Fitting an antibody to an archaeal OB-fold protein

The binder covers a patch of strands, loops and a short helix, where exposed hydrophobic side chains lie among charged ones. This surface belongs to a tRNA/helicase-type nucleic acid binding OB-fold protein from Desulfurococcales.

Target sequence: MSSKKVLFEGVIVGFESPPGYSDPALFIQGSINNETASFYLLIPREKHNEYMRLGVGQMISGRGVIVSTEPLIIKLIGDEE

Starting antibody Fv: VH: QVQLVQSGAEVKKPGSSVKVSCKASGYTISGSSLHWVRQAPGQGLEWIGYILKGWGSLEYNQKFKDKATITADESTNTAYMELSSLRSEDTAVYYCARLFHGRDYWGQGTLVTVSS VL: DIQMTQSPSTLSASVGDRVTITCSASSSIKIIHWYQQKPGKAPKLLIYTTNNLESGVPARFSGSGSGTEFTLTISSLQPDDFATYYCHQYSSYPSTFGQGTKVEVK

Predicted starting complex, target first:
Amino acid sequence: MSSKKVLFEGVIVGFESPPGYSDPALFIQGSINNETASFYLLIPREKHNEYMRLGVGQMISGRGVIVSTEPLIIKLIGDEE
Amino acid sequence: QVQLVQSGAEVKKPGSSVKVSCKASGYTISGSSLHWVRQAPGQGLEWIGYILKGWGSLEYNQKFKDKATITADESTNTAYMELSSLRSEDTAVYYCARLFHGRDYWGQGTLVTVSS
Amino acid sequence: DIQMTQSPSTLSASVGDRVTITCSASSSIKIIHWYQQKPGKAPKLLIYTTNNLESGVPARFSGSGSGTEFTLTISSLQPDDFATYYCHQYSSYPSTFGQGTKVEVK
């Protein structure tokens, strides 16, 4: 269900479109709720300029919603509820 | 399997321009950032810039912003870098690369020689 | 811009030697990457995110460091390891490389 909010952190290892998506996402190696994971992080289009300046190898953390489990895809959300 | 195949070596006169191609296979170039790096003879590596076509994003090293123009053609899955107003110090091997930690992929390099 | 400075610029070594190459950043960064390059070839990623071996890289290679000081170590130099090594940062644009360290036969 899309109600699964998570905390993520990790290193940006690249930019890559997930299967079935045309837009690039960040690919992260790190953790979701303190469990080791590799995942795609979808960035909302209005935030692309903010996130495009992040380099491969930079650390990132935040909140997201699980939108797929195979492959693991997280959609970035803000701090509001 | 990801591969990046670049166009062949070029010999150019000062003041001319050159366009180096980088054809990708095994992935869609609009979905990943693609970087350009140069290496002058006997010298180290210099990052030129990248394109992330799917976000409409470009970033250049300030040193090269008036020298290089990076583009991509999604229909042929090919990235390009054009160097303008060539001078002898632009002589170098130019690499394209998909920098993805755990699975970097580099083109074979394109030697551009600028001589009168 | 973050300047990456490698030491030494050239290192003469014999097979079996322990080799240490250092990379200093002009300001604090969290991670760096190490590349190996042989003449006429594209760079090859050895170590990413400071201390992770790329697939297929022998265990004699290791990396460490934080802040402004990072090291690449080859525990027992092999004939295949004579090459030039570069450190590289992607965390701040422009992305920058160290000037290189040539490891050559003594």
């Amino acid at each position: 269900m899309s109600s699964k909010k998570v905390l993520f952190e990790g290193v940006i290892v690249g930019f890559e479109s997930p299967p079935g998506y045309s837009d690039p996402a960040l690919f992260i190696q790190g953790s979701i709720n303190n469990e080791t994971a590799s995942f795609y992080l979808l960035i909302p289009r209005e935030k692309h300029n903010e996130y495009m300046r992040l380099g491969v190898g930079q650390m990132i953390s935040g909140r997201g919603v699980i939108v797929s489990t195979e492959p693991l895809i997280i959609k970035l959300i803000g701090d509001e509820e | 399997q990801v591969q990046l195949v670049q166009s062949g070596a070029e010999v150019k006169k000062p003041g001319s321009s050159v366009k180096v191609s980088c054809k990708a296979s095994g992935y869609t170039i609009s979905g990943s950032s693609l970087h350009w790096v140069r290496q002058a003879p006997g010298q180290g590596l210099e990052w030129i810039g990248y394109i992330l076509k799917g976000w409409g994003s470009l970033e250049y090293n300030q040193k090269f912003k008036d020298k290089a123009t990076i583009t991509a053609d999604e229909s042929t899955n090919t990235a390009y870098m054009e160097l303008s107003s060539l001078r002898s110090e632009d002589t170098a091997v130019y690499y394209c690369a998909r920098l993805f930690h755990g699975r970097d992929y580099w083109g074979q390099g394109t030697l551009v020689t600028v001589s009168s | 811009d973050i300047q990456m400075t490698q030491s030494p610029s050239t290192l003469s070594a014999s097979v079996g030697d322990r080799v240490t190459i250092t990379c200093s950043a002009s300001s604090s960064i969290k991670i760096i990457h190490w590349y190996q390059q042989k003449p006429g070839k594209a760079p090859k990623l050895l170590i990413y995110t400071t201390n992770n071996l790329e697939s297929g890289v022998p265990a004699r290679f290791s990396g460490s460091g934080s802040g402004t000081e990072f090291t690449l170590t080859i525990s027992s130099l092999q004939p295949d390891d004579f090459a030039t090594y570069y450190c590289h940062q992607y965390s701040s644009y422009p992305s920058t490389f160290g000037q290189g360290t040539k490891v050559e036969v003594k």

All structures and binding outcomes here come from computer prediction, not from an assay. Numbering runs sequentially along each chain. Antibody residues are marked heavy or light, and unmarked residues are the target's. Each round mutates the working design, the best so far, and is judged against it.

Q: Light Y48, in the framework, grazes Q29, and light Y90 in CDR-L3 rests on V56. How do light Y48->M and Y90->R rate for affinity?

A: Negative, most likely. The methionine brushes V13, while the arginine stays on V56 and adds a backbone hydrogen bond with it. These contacts do not explain the drop.

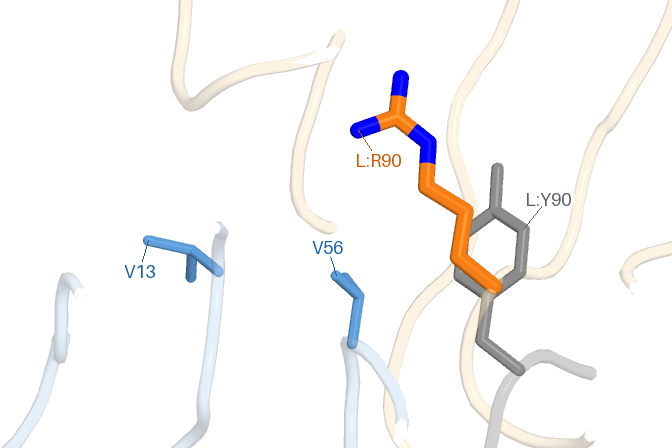
Light Y90->R near V13 and V56, with the old side chain gray, the new one orange and target residues blue. Here and below, any dashes link polar atoms that lie close in one sampled model; the discussion ignores those that don't recur across predictions.

Q: Heavy S30 in CDR-H1 skims P24, as light Y48 does Q29. What's the verdict on heavy S30->T with light Y48->L?

A: Unfavourable, with much weaker predicted binding. No reliable pose emerges, so the cause is unclear.

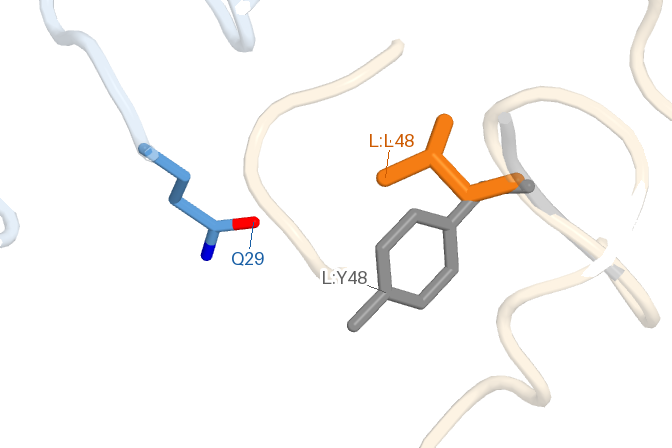
Light Y48->L near Q29, with the variant overlaid on the earlier pose.

Q: Heavy W55 in CDR-H2 lies against F15, P24, I43, H48, Y51 and M52. In CDR-H3, heavy R98 forms a salt bridge with E16, and heavy H101 contacts V13 and V56. Do heavy W55->Y, R98->H and H101->F help?

A: No, predicted binding is far worse, and the placement is uncertain. Shrinking the large ring and giving up a positive charge opposite E16 could both contribute.

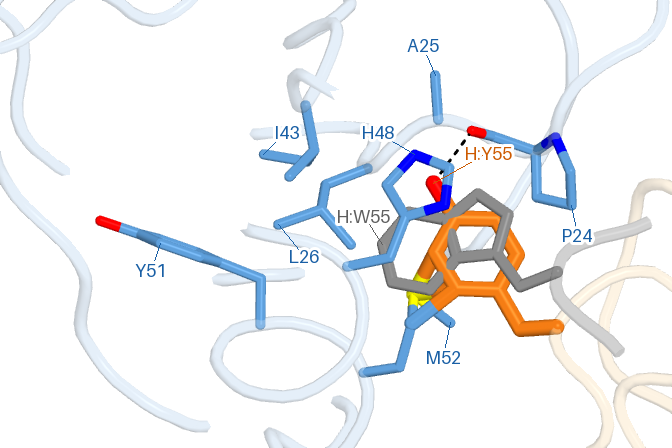
Heavy W55->Y among P24, I43, H48, Y51 and M52.

Q: Heavy G31 shares a backbone hydrogen bond with S17, light Y48 grazes Q29, and light Y93 lies on G55. With heavy G31->W, light Y48->F and light Y93->F, is binding more or less avid?

A: Much less avid, by prediction, with no trustworthy pose. Tryptophan may crowd a close backbone approach, though the two lost hydroxyls could also matter.

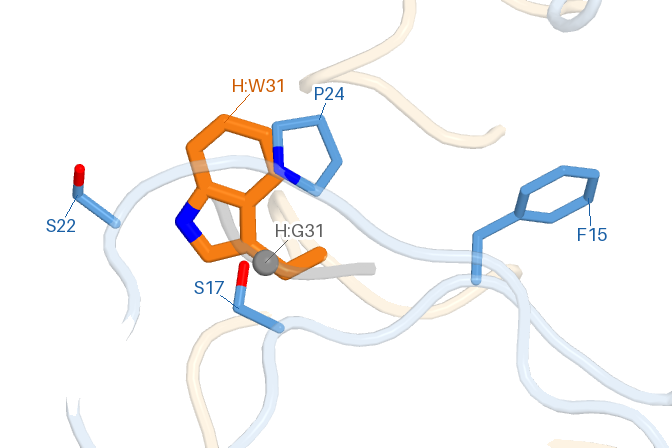
Heavy G31->W near F15, S17, S22 and P24.

Q: Heavy G54 skims P24, heavy W55 sits between that loop and the helix, and heavy L58 has no lasting contact. Which binds more tightly, the working design or a variant with heavy G54->W, W55->Y and L58->V?

A: The working design, by a wide predicted margin. The variant cannot be placed confidently. Moving the tryptophan one position earlier may crowd the loop while leaving its old site underfilled.

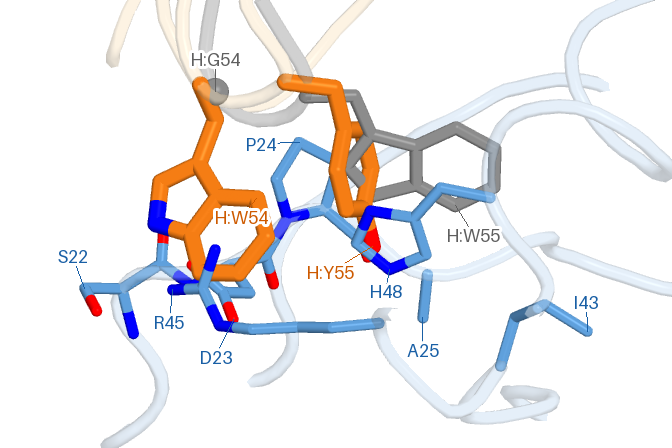
Heavy G54->W and W55->Y near S22, P24, R45 and H48, overlaid on the earlier pose.

Q: Heavy G31 bonds to S17, heavy L99 brushes V13 and G14, and light Y90 rests on V56. How do heavy G31->F, heavy L99->F and light Y90->F rate?

A: Negative, most likely, and the pose is uncertain. Extra aromatic surface presumably helps only where there is room for it.

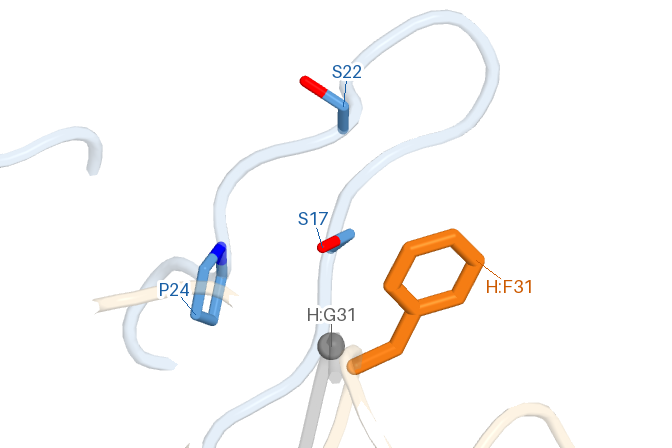
Heavy G31->F near S17, S22 and P24.

Q: What's the verdict on heavy G31->S, heavy W55->Y and light Y90->G, which alter the contacts at S17, the hydrophobic patch around P24, and V56 respectively?

A: Strongly unfavourable in the prediction, with no dependable pose. Two large side chains shrink together, so lost packing is a plausible cause.

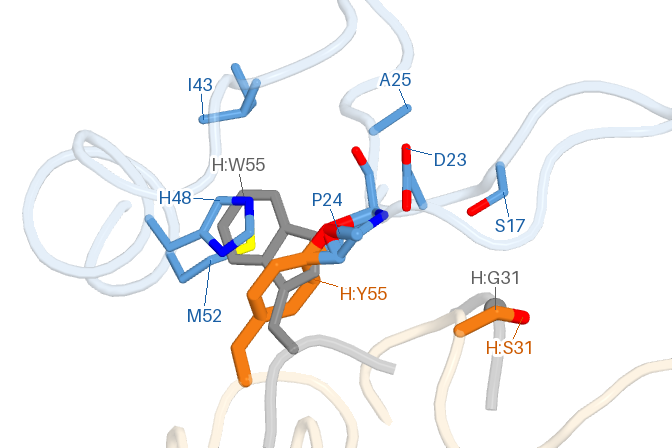
Heavy W55->Y and G31->S near S17, P24, H48 and M52.

Q: Heavy W55 covers the hydrophobic patch, heavy S57 just reaches M52, and heavy H101 meets V13 and V56. Do heavy W55->R, S57->I and H101->F improve binding?

A: No, it is predicted to fall sharply, and no pose is convincing. Arginine is probably a poor substitute for a broad ring on a largely nonpolar surface.

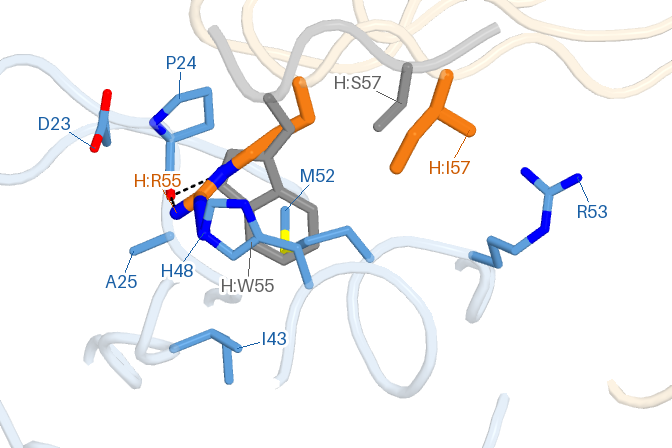
Heavy W55->R and S57->I near P24, H48, M52 and R53.

Q: Heavy L52 in CDR-H2 touches F15 and P24, and light K30 in CDR-L1 lies on M59. Do heavy L52->I and light K30->R give more or less avid binding?

A: More avid, as modelled, and both enter the working design. The pose shifts, putting the isoleucine on M52 and the arginine on G57. Heavy Y50 also reaches M52, heavy G54 gains a backbone hydrogen bond to R45, and heavy S32 switches its bond from F15 to E16. Heavy W55 loses I43 and its bond to P24. The gain may come from this overall reseating.

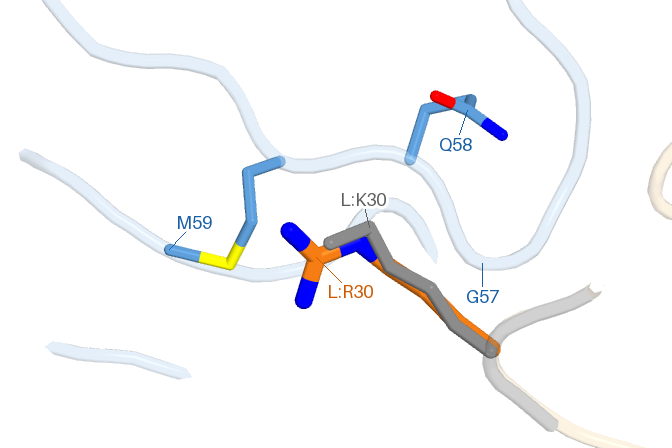
Light K30->R near G57, Q58 and M59, with the old binder overlaid on the new pose.

Q: Heavy Y50 sits on M52, heavy F100 covers G14, E16 and F27, and light Y93 now grazes F15 and M52. How does a variant with heavy Y50->M, heavy F100->S and light Y93->R compare?

A: The two look equivalent in predicted binding, so none is kept. The methionine only brushes M52, the serine hydrogen-bonds to E16, and the arginine bonds to the backbone of M52 and L54. New polar contacts may offset the lost aromatic packing.

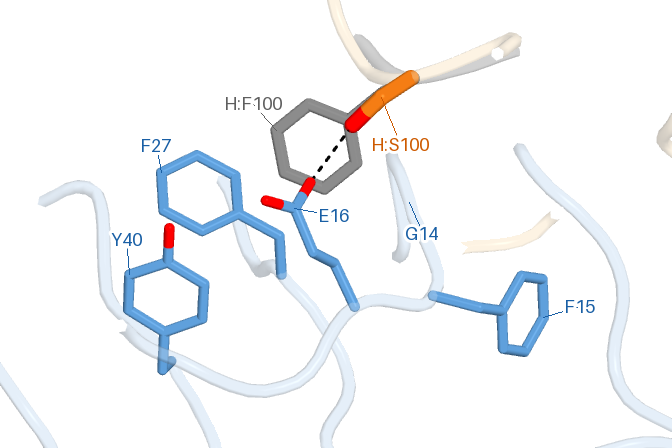
Heavy F100->S near G14, E16 and F27.

Q: Heavy H101 now lies against V13 and F27, and light R30 against G57. How do heavy H101->Y and light R30->H rate?

A: Negative, most likely. The tyrosine contacts V13 and V56 and makes a backbone bond with V13, but leaves F27. The shorter histidine hardly reaches Q58. Losing the hold on F27 or G57 could explain it.

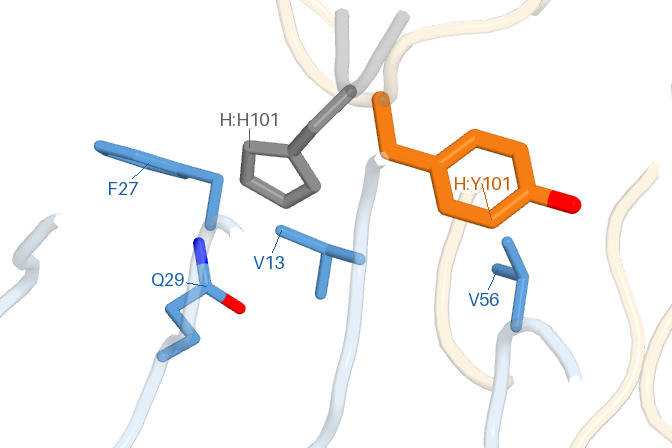
Heavy H101->Y near V13, F27, Q29 and V56.

Q: Heavy L58 and L99 have no steady contacts, while light Y90 rests on V56 and shares a backbone bond with it. What's the verdict on heavy L58->I, heavy L99->D and light Y90->R?

A: Favourable: predicted binding improves, and all three carry forward. The isoleucine stays off the target, the aspartate grazes E16, and the arginine keeps both V56 contacts. CDR-H3 rearranges: heavy H101 trades packing on V13 for a hydrogen bond to Y40, heavy G102 bonds to the V13 backbone, and heavy F100 leaves G14 and F27. The benefit may lie in loop shape. Light Y90->R was also in the first round's weaker variant, so its own effect is unresolved.

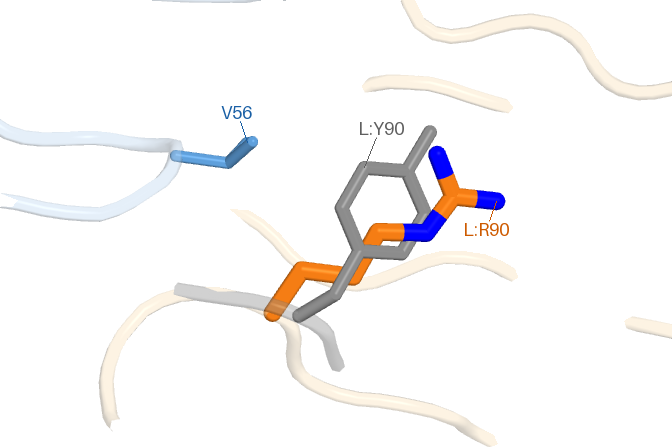
Light Y90->R beside V56.

Q: Heavy Y50 sits on M52, heavy G54 bonds through its backbone to R45, and heavy D104 has no steady contact. Do heavy Y50->M, G54->A and D104->T make binding better?

A: Yes, predicted binding rises, and all three join the working design. The methionine keeps M52, the threonine stays clear, and the alanine retains the R45 bond while adding contact with S22. Heavy S33 and I52 engage F15 and heavy W55 reaches D23, although heavy F100 and G102 lose contacts. A methyl group may fit where tryptophan was too bulky, but no mutation is tested alone.

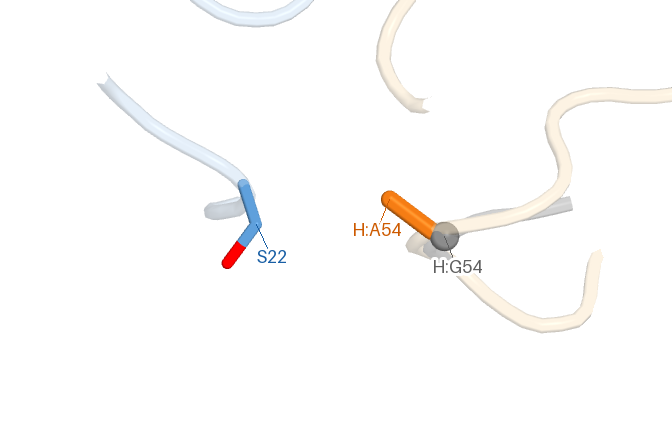
Heavy G54->A beside S22.

Q: Heavy W55 now spans F15, E16, D23, P24, A25, H48 and M52 and hydrogen-bonds to S17 and H48. Light R30 and S91 bond to the backbone of G57 and V56 respectively. Is binding more or less avid with heavy W55->L, light R30->N and light S91->N?

A: Far less avid, by prediction. Both asparagines make hydrogen bonds along the V56 to Q58 stretch, but leucine keeps only P24, H48 and M52, and heavy S33, M50 and A54 lose contacts. Leucine seems too small to bridge this site.

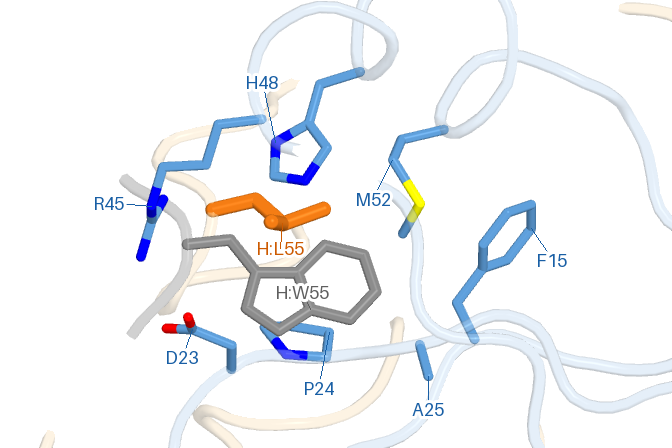
Heavy W55->L among F15, D23, P24, H48 and M52.

Q: Heavy S33 hydrogen-bonds to the F15 backbone, and light Y93 skims M52 and R53. Which binds more tightly, the working design or heavy S33->I with light Y93->R?

A: The working design is predicted to. Isoleucine touches F15 but lacks the hydroxyl for that bond, and heavy I52 loses F15. The arginine lies on M52 and bonds to its backbone, while the salt bridge from heavy E59 to R53 disappears. These losses probably outweigh the gains.

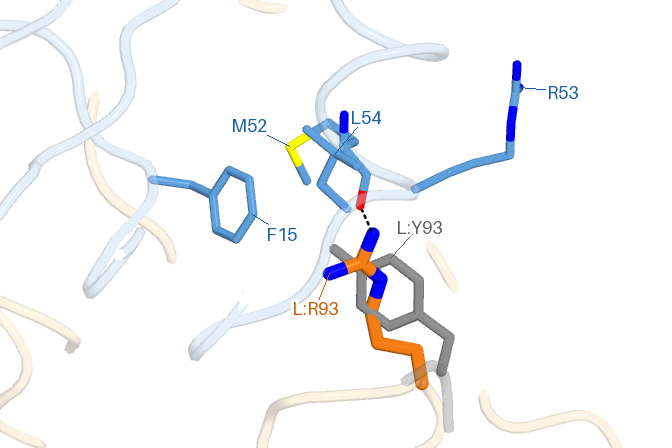
Light Y93->R near F15, M52, R53 and L54.

Q: Heavy S57 rests on M52, and heavy D99 grazes E16. How do heavy S57->N and D99->P rate?

A: Negative, most likely. The asparagine adds hydrogen bonds to H48 and N49, and the proline still grazes E16. However, heavy S33 and I52 let go of F15, and heavy W55 of D23. Proline may distort CDR-H3, or asparagine may pull CDR-H2 toward the helix.

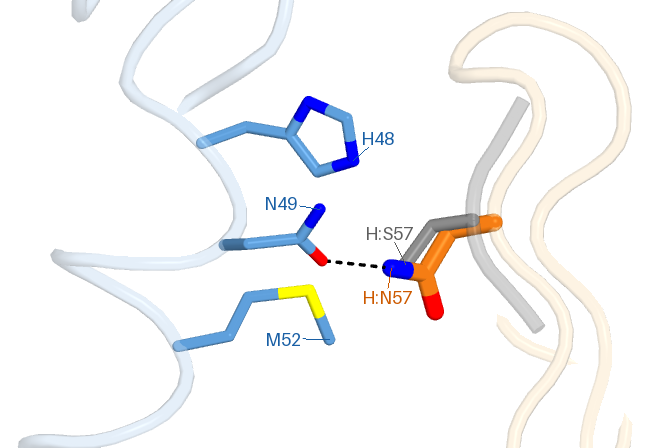
Heavy S57->N near H48, N49 and M52.

Q: Heavy W55 bridges the loops and helix, heavy H101 bonds to E16 and Y40 and lies on F27, and light S91 bonds to V56. What's the verdict on heavy W55->Y, heavy H101->N and light S91->N?

A: Unfavourable, with much weaker predicted binding. Tyrosine hydrogen-bonds to S17, A25 and H48 but no longer covers F15, E16 or D23. Heavy N101 keeps only F27, while light N91 bonds to V56 and Q58. The smaller heavy-chain residues probably give up more than the new bonds repay.

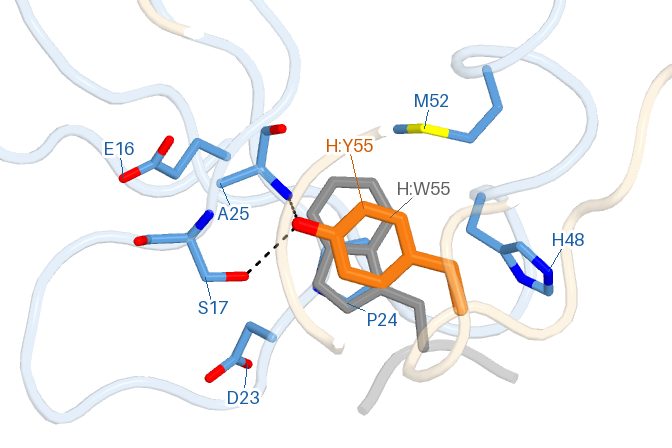
Heavy W55->Y among E16, S17, P24, A25, H48 and M52.

The best design comes from round 13. It carries heavy Y50->M, L52->I, G54->A, L58->I, L99->D and D104->T, plus light K30->R and Y90->R. Its modelled interface is confident, and its predicted binding is far better than at the start.

Final antibody Fv: VH: QVQLVQSGAEVKKPGSSVKVSCKASGYTISGSSLHWVRQAPGQGLEWIGMIIKAWGSIEYNQKFKDKATITADESTNTAYMELSSLRSEDTAVYYCARDFHGRTYWGQGTLVTVSS VL: DIQMTQSPSTLSASVGDRVTITCSASSSIRIIHWYQQKPGKAPKLLIYTTNNLESGVPARFSGSGSGTEFTLTISSLQPDDFATYYCHQRSSYPSTFGQGTKVEVK

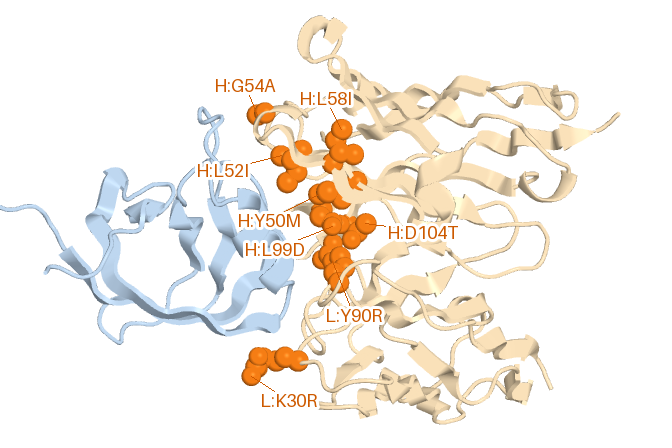
The final complex, with the target pale blue, the binder pale orange and side chains that differ from the start as orange spheres.

Q: What does this target want from a binder?

A: The predictions favour tryptophan at heavy 55, spanning F15, P24, H48 and M52. Every variant replacing it fares far worse, though always alongside other mutations. Around it they favour hydrophobic methionine and isoleucine at heavy 50 and 52 against M52, and a small alanine at heavy 54 against S22.

Polar anchors complete the favoured heavy-chain surface: glycine at 31 for the S17 backbone, serine at 33 for the F15 backbone, glutamate at 59 for R53, and histidine at 101 for E16, Y40 and F27. The light chain holds V56 and G57 through arginines at 30 and 90, isoleucine at 31 and serine at 91, with threonine at 49 on V13.

The predictions discourage bulky rings at heavy 31 and 54 and replacement of heavy H101 or light Y48, with the same caution about combined mutations. They also discourage trading the packing around F15 for extra hydrogen bonds elsewhere.